Target, a DUF7352 domain-containing protein: MRTIYKYPIPIEGAFEIELPTGAMILSFQSQNGVPCIWAMVDTGFVEEERSFRLFGTGHPIGNIPKGVSLHYIGTMQQSQIPPLVWHLFEEAKK

Starting antibody Fv (numbered sequentially along each chain, with HC and LC marking heavy- and light-chain residues apart from the target's): VH: QVQLQQPGADLVRPGVSVKLSCKASGYDIILHGTNWVKQRPGQGLEWIGMIYAILDRIRLSQKFKDKATLTVDKSSSTAYMQLSSPTSEDSAVYYCARNSPLGWAFDYWGQGTLVTVSA VL: DIVLTQSPASLTVSLGQRATISCRASKSIPENEWLDQEWYQQKPGQPPKLLIYRDSFLESGIPARFSGSGSRTDFTLTINPVEADDVATYYCQQSGPRTRTFGGGTKLEIK

The predicted pose of the binder on its target:
């Protein structure tokens, strides 16, 4: 069955989550103070591990490993005072 | 202000499991990984493991797989580490530390709990 | 598993001089994997304090006389100039998706 699921995520510089194969990530937003991604999924597919990187505005990204690319997903404002703004990327191997 | 509060000391009899606490304030404990670090007197730092409450994920170093159990109680904003079957080798200071949102650095640390396993 | 070897085990310097602490990994993390390198300061009776994260960036509130540099296998903390407040033990760390390793520590003393 094709549908849209919500996946809460940590405020961590790197993390992995299990998603059905072929899941299409739609957005990255806060819901009631919890950072989440929404993805279009097919619930009949096996799950696979997908890898993500989270960066704050002005935070160093560092050296991207050889053969790795970052695909931008979205930006979420966690708070205005102090301003905490997070940028989510999915890690892909070349 | 981000703070991690730990009891200063715990006296433990050999073989009696002990549960160490780490109370977080100033942030949501489920959104950040909580790490545990061992330091024997006069010695260096050893990473025990971590727990990501929001992902229901626990990672333990190989050395501590059968020694440590990590949990989080969201309602009290407290992380716990249970040491099973303590021996004198478990006498140490135990720190809890928060993962930095910048990566894998530990940006805030508790003051540590001195565990003494009586002979 | 990776072992981090710090050298020297202890270091004595004069005020105002440069101190250099080295950290060497027993093997290299593959270049296609993320790897961050940290430095911590620890004074007696206190928890460790983060100085340097992601190889070379200063944590908030840390003086610019601390700096980190090096490669994935050999990296250093430099303190220049050394001040009296810098008497402490220093630990390197390598961290990544599957890596959490501390060095053995380096005790810094002032002549």

All structures and outcomes here are computed predictions, not measurements.

HC P101 touches target G13 and W86, while LC R54 contacts P60 and G62 near R53. Is the variant HC P101V with LC R54Q predicted to be affinity-enhancing, affinity-reducing or neutral?

Result: Affinity-enhancing, so it becomes the parent sequence. The valine rests against I11 and W86, and the glutamine's backbone hydrogen-bonds to N63. Added hydrophobic contact and less repulsion from R53 may both help.

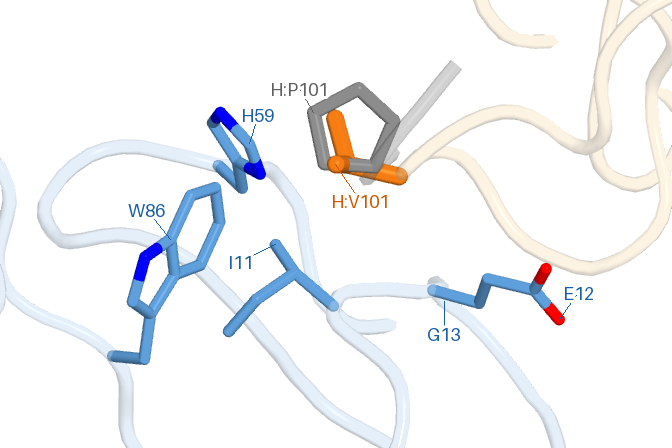
HC P101V near target I11 and W86, with the old side chain gray, the new orange and target residues blue. Here and below, any dashes link polar atoms that lie close in one sampled model; the text counts only contacts that most of the models share.

LC W34 lies against target R53, I64, P65, V68, L70 and E91, and LC D55 against N63. What do LC W34H and LC D55N do to predicted affinity?

Result: They reduce it, and the parent sequence stays. Histidine hydrogen-bonds to R53 and E91, and asparagine to N63, but these bonds probably cannot replace tryptophan's broad hydrophobic coverage.

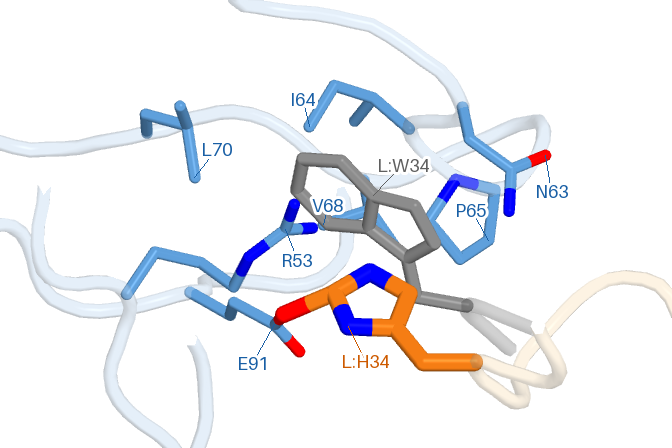
LC W34H among target R53, I64, P65 and E91.

HC G33 hydrogen-bonds through its backbone to target E12, and LC N32 touches G67 and K93. Is HC G33K with LC N32R expected to outperform the parent sequence?

Result: No, it underperforms. Lysine forms salt bridges with E12 and E16, and arginine keeps the same neighbors. HC L31 and HC H32 lose their bonds to I11, suggesting that a side chain at HC 33 disturbs the loop.

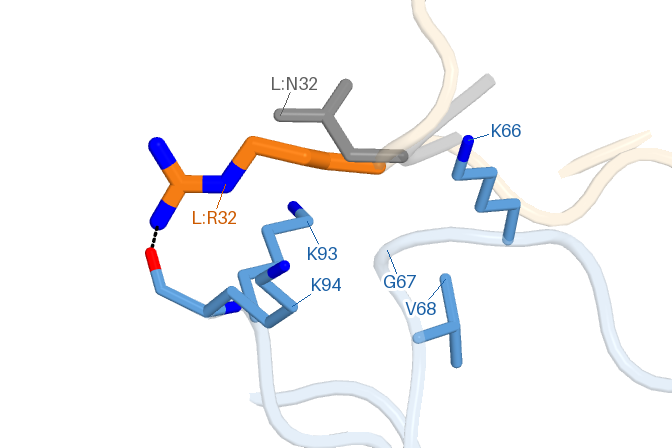
LC N32R beside target G67 and K93.

LC D36 forms a salt bridge with target R53, and LC F57 covers P60 and G62. With LC D36W and LC F57G, is predicted binding up, down or flat?

Result: Far down. Tryptophan only grazes the target and glycine makes no lasting contact. Losing both the charge pair and the ring's packing is the likely cost.

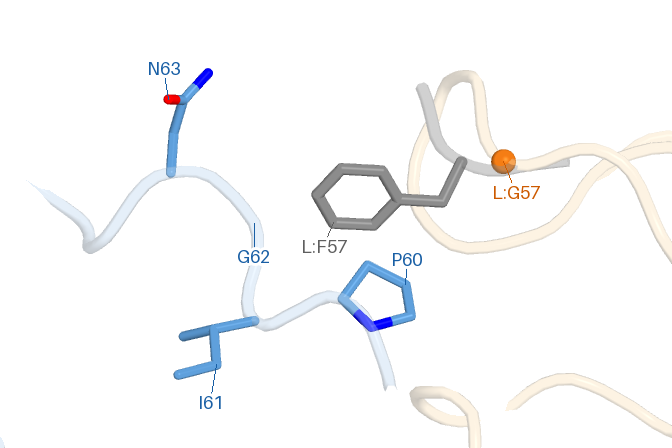
LC F57G beside target P60 and G62.

HC Y52 hydrogen-bonds to target E12, and HC L55 touches P10 and I17. Do HC Y52W and HC L55N enhance modelled affinity, reduce it or leave it neutral?

Result: Roughly neutral, so neither swap is kept. Tryptophan retains the E12 bond and reaches P10, perhaps offsetting the contacts that asparagine gives up.

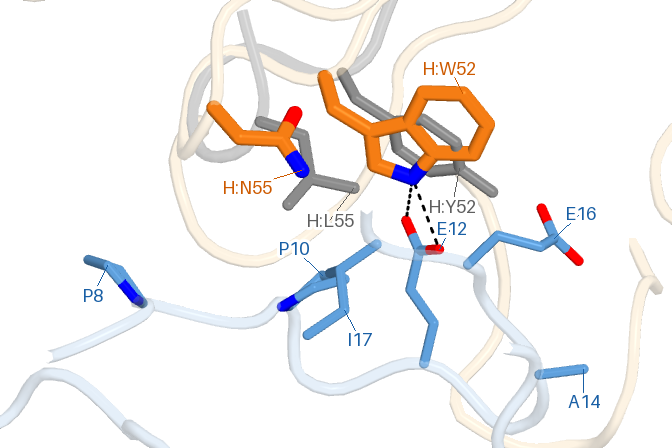
HC Y52W and HC L55N near target P10, E12 and I17.

LC D36 pairs with target R53, and LC R98 with E49. What happens to predicted affinity with LC D36N and LC R98L?

Result: It falls. Neither uncharged replacement holds a contact, which suggests that one or both salt bridges matter.

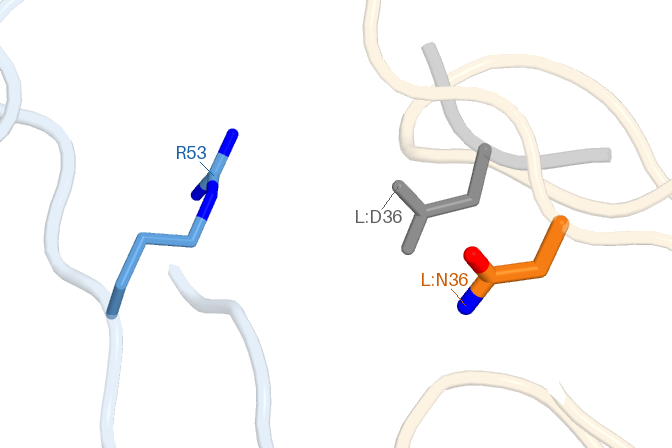
LC D36N facing target R53.

HC L102 only brushes target G13 and H59, while LC R98 pairs with E49. Is HC L102F with LC R98S predicted to bind better than the parent sequence?

Result: No, worse. Phenylalanine settles against H59 and P60, but apparently does not make up for the salt bridge that serine cannot form.

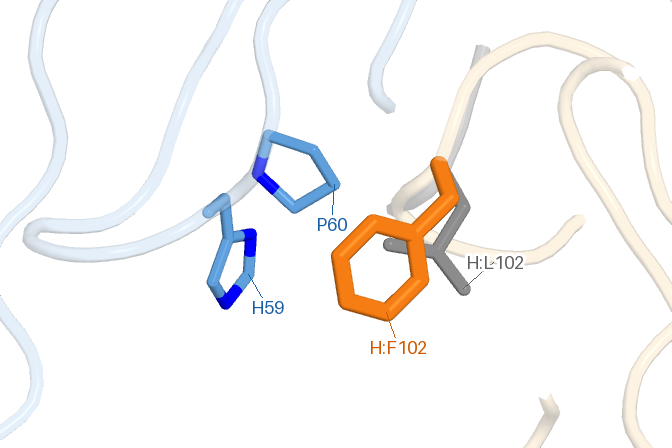
HC L102F beside target H59 and P60.

The backbones of HC G33 and HC S100 bond to target E12 and G13, respectively. Do HC G33N and HC S100T send computed binding up or down, or leave it flat?

Result: Down. Asparagine still bonds to E12, but threonine loses G13. These close backbone approaches may leave little room for larger side chains.

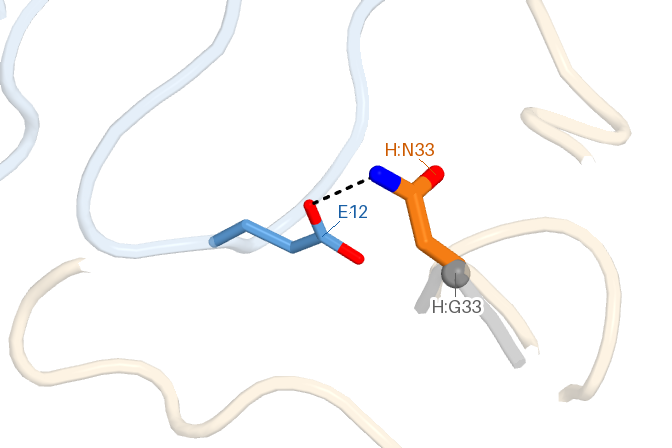
HC G33N beside target E12.

HC Y52 bonds to target E12, and HC I54 lies along P8, I9 and P10. Is HC Y52E with HC I54L predicted to be enhancing, reducing or neutral for affinity?

Result: Enhancing, and this variant becomes the parent sequence. The binder shifts, placing the new leucine against I11, V34 and P35. Glutamate touches P10 and sits near the like-charged E12, so hydrophobic repacking may outweigh some repulsion.

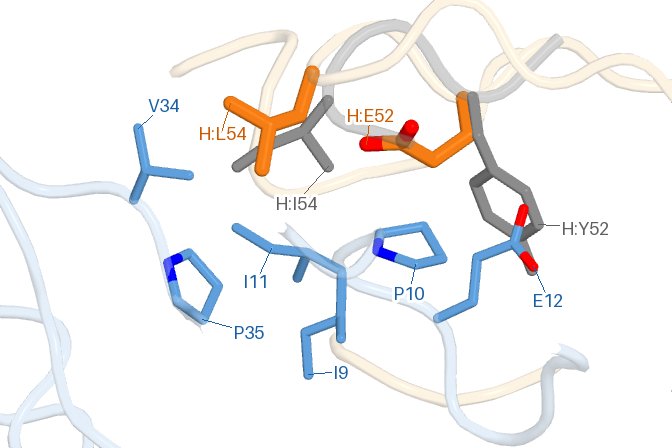
HC I54L and HC Y52E near target I11, E12, V34 and P35, with the old binder laid onto the new pose.

HC L55 now touches target P8, I9 and P10, and HC L102 nestles among target I11, E12, L54, F55 and W86. What do HC L55P and HC L102Y do to expected affinity?

Result: They leave it about the same and are not kept. The pose shifts, with proline on I17 and tyrosine on H59. Restored hydrogen bonds to I11 may compensate for lost packing.

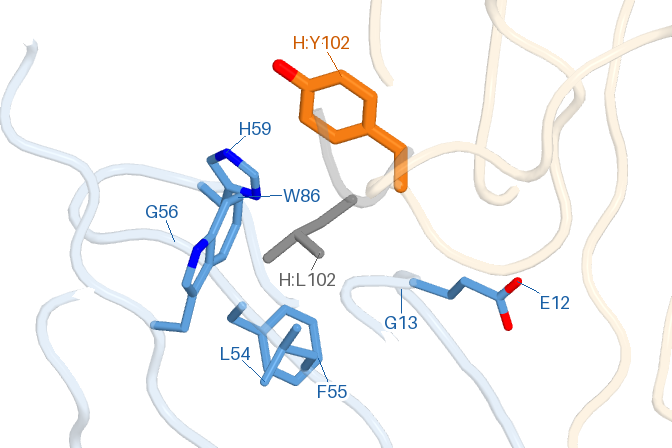
HC L102Y near target F55, H59 and W86.

HC L55 lies along target P8 to P10, while LC W34 covers R53, I64, P65 and L70 and bonds to E91. Does HC L55I with LC W34F beat the parent sequence in modelled binding?

Result: No, it falls far short. The pose shifts and isoleucine moves to I17. Phenylalanine covers tryptophan's patch without the hydrogen bond. Either the smaller ring or the rearrangement could be responsible.

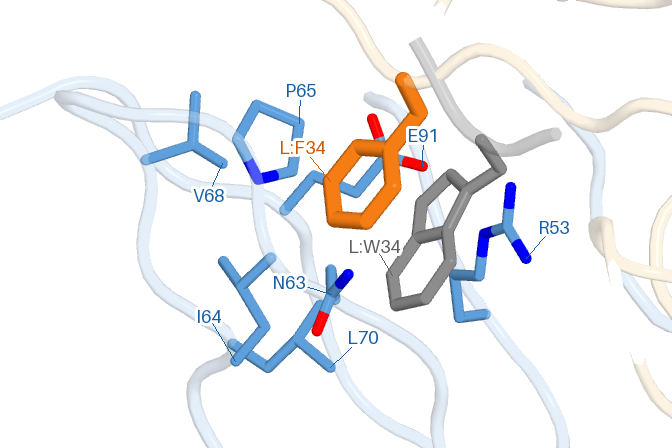
LC W34F among target R53, I64, L70 and E91.

LC E31 shares a backbone hydrogen bond with target K66, and LC N32 touches K93. Is predicted binding up, down or flat after LC E31K and LC N32R?

Result: Sharply down. The new lysine only skims P65, and arginine moves to V68. Positive charges probably suit this lysine-rich edge of the target poorly.

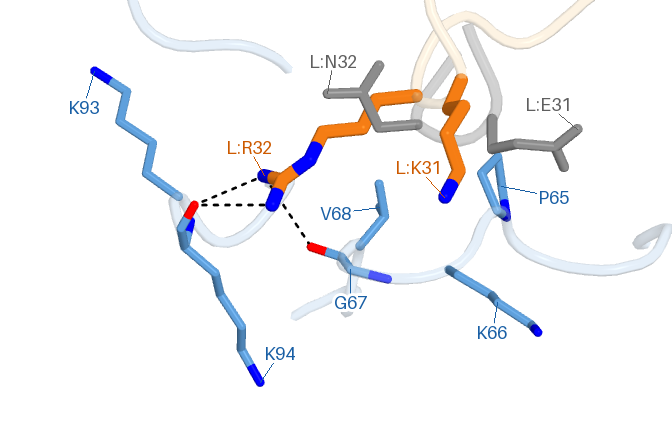
LC E31K and LC N32R near target K66, V68 and K93.

HC L102 sits among target I11, E12, L54, F55 and W86, and LC N32 meets K93. Do HC L102Q and LC N32I count as enhancing, reducing or neutral for predicted affinity?

Result: Strongly reducing. The binder shifts, glutamine ends up on H59 and isoleucine holds no contact. Glutamine may replace leucine's hydrophobic bulk less well than tyrosine does, though the LC swap could also contribute.

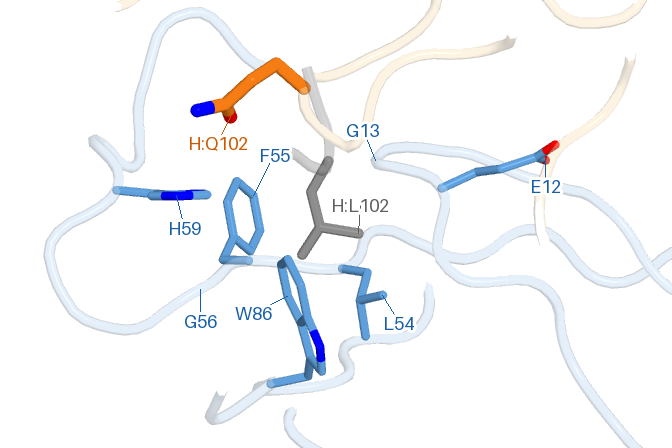
HC L102Q near target F55, H59 and W86.

LC W34 covers the patch around target I64 and bonds to E91, while LC Q54 bonds to P60's backbone. How do LC W34R and LC Q54R change computed affinity?

Result: They reduce it greatly. LC R34 forms salt bridges with E16 and E91, and LC R54 keeps the P60 bond. Both lie near target R53, however, so repulsion probably compounds the loss of aromatic packing.

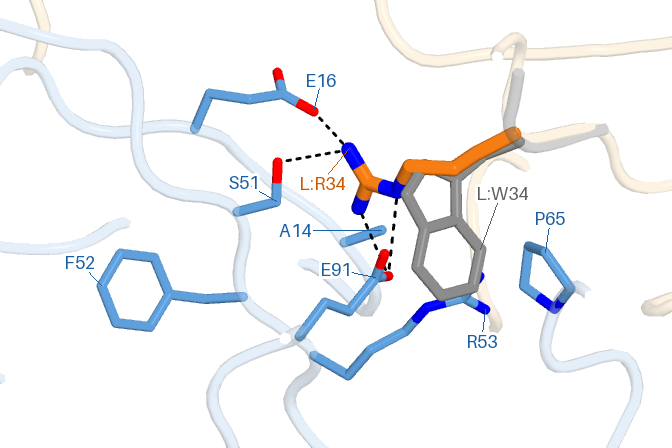
LC W34R near target E16, R53 and E91, with the old binder laid onto the new pose.

HC L31 touches target I11, Q78 and L84, and LC E31 bonds to K66's backbone. Is HC L31W with LC E31L expected to outperform the parent sequence?

Result: No, it underperforms. The contacts are unchanged and do not explain why, although removing a negative charge near K66 might matter.

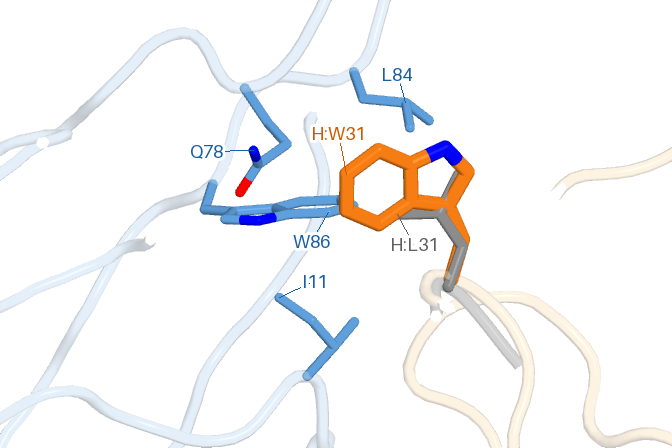
HC L31W beside target I11, Q78 and L84.

HC R57 touches target P10 and bonds to E16's backbone, while HC V101 rests on W86. With HC R57K and HC V101P, is modelled binding up, down or flat?

Result: Down. Lysine adds a salt bridge with E16 and proline stays on W86, but the pose shifts. Lost packing, including HC L54 against I11, may outweigh the gain.

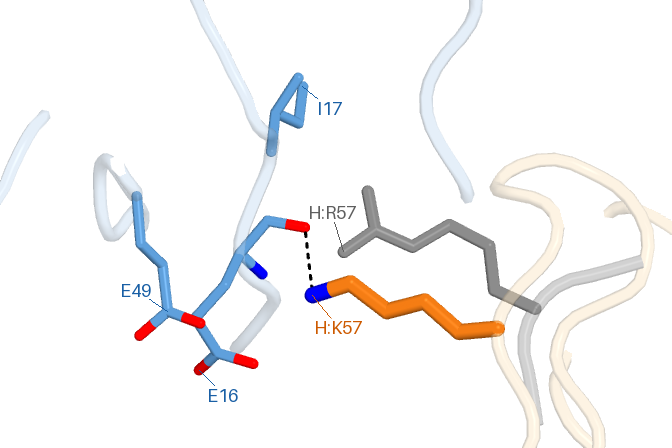
HC R57K near target E16, I17 and E49, with the old binder laid onto the new pose.

HC H32 has no stable contact, and HC E52 lies against target P10 and E12. Is HC H32Q with HC E52R predicted to be affinity-enhancing, affinity-reducing or neutral?

Result: Affinity-enhancing, and both swaps enter the parent sequence. In a shifted pose, arginine forms salt bridges with E12 and E16, touches F15 and bonds to A14's backbone. Glutamine only brushes I11 and E12. Turning repulsion into attraction plausibly helps, but neither swap is tested alone.

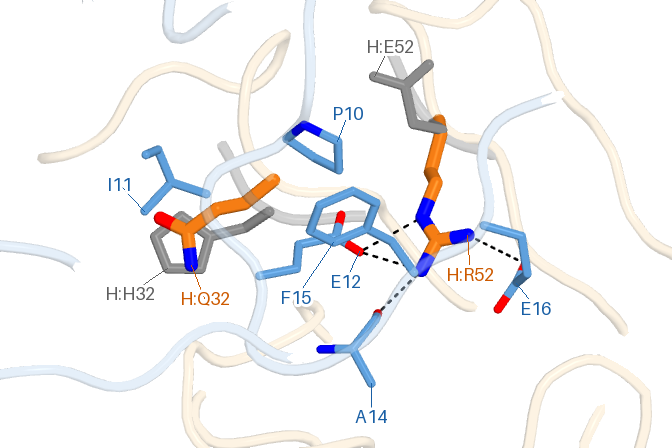
HC E52R and HC H32Q near target I11, E12 and E16, with the old binder laid onto the new pose.

HC G33's backbone bonds to target E12, and LC F57 covers P60 and G62. What do HC G33E and LC F57W do to predicted affinity?

Result: They reduce it greatly, so the parent sequence stays. Glutamate keeps the backbone bond but likely repels E12, which loses its bond to HC N99. Tryptophan retains P60 but not G62.

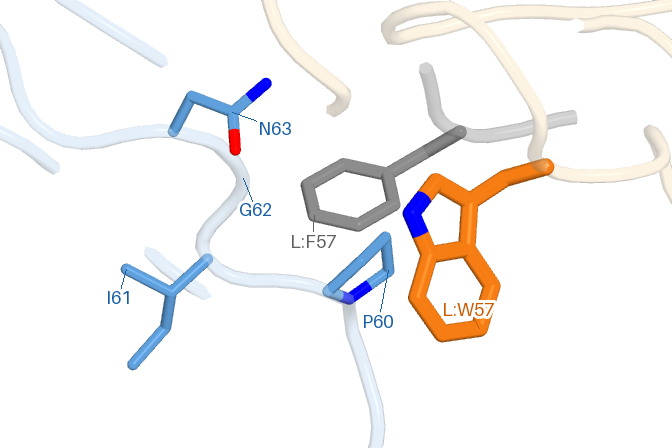
LC F57W beside target P60 and G62.

The best design overall carries HC H32Q, HC Y52R, HC I54L, HC P101V and LC R54Q. It is predicted to bind far better than the start, with a confidently modelled interface.

Its sequence: VH: QVQLQQPGADLVRPGVSVKLSCKASGYDIILQGTNWVKQRPGQGLEWIGMIRALLDRIRLSQKFKDKATLTVDKSSSTAYMQLSSPTSEDSAVYYCARNSVLGWAFDYWGQGTLVTVSA VL: DIVLTQSPASLTVSLGQRATISCRASKSIPENEWLDQEWYQQKPGQPPKLLIYQDSFLESGIPARFSGSGSRTDFTLTINPVEADDVATYYCQQSGPRTRTFGGGTKLEIK

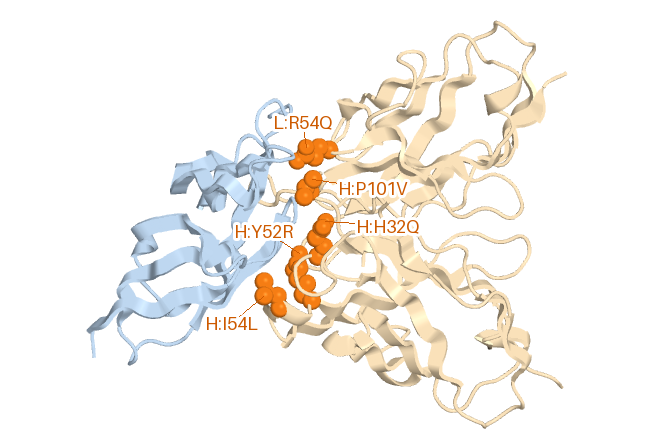
The final complex, with the target pale blue, the binder pale orange and side chains that differ from the start as orange spheres.

Because the swaps come in pairs, preferences at single positions are inferences. The predictions favor arginines at HC 52, HC 59 and LC 98 facing the target's acidic E12, E16 and E49, although HC 52 also tolerates other side chains. Around target R53, they favor aspartate at LC 36 and neutral glutamine at LC 54.

For packing, they favor tryptophan at LC 34 across I64, P65, V68 and L70, phenylalanine at LC 57 on P60 and G62, leucine at HC 54 along P8 to P10, and valine at HC 101 against I11 and W86. Small residues, glycine at HC 33 and serine at HC 100, suit the backbone bonds to E12 and G13.

They disfavor enlarging HC 33, removing the LC salt bridges, placing positive charge near target R53, K66 or K93, and trading broad aromatic packing for polar contacts.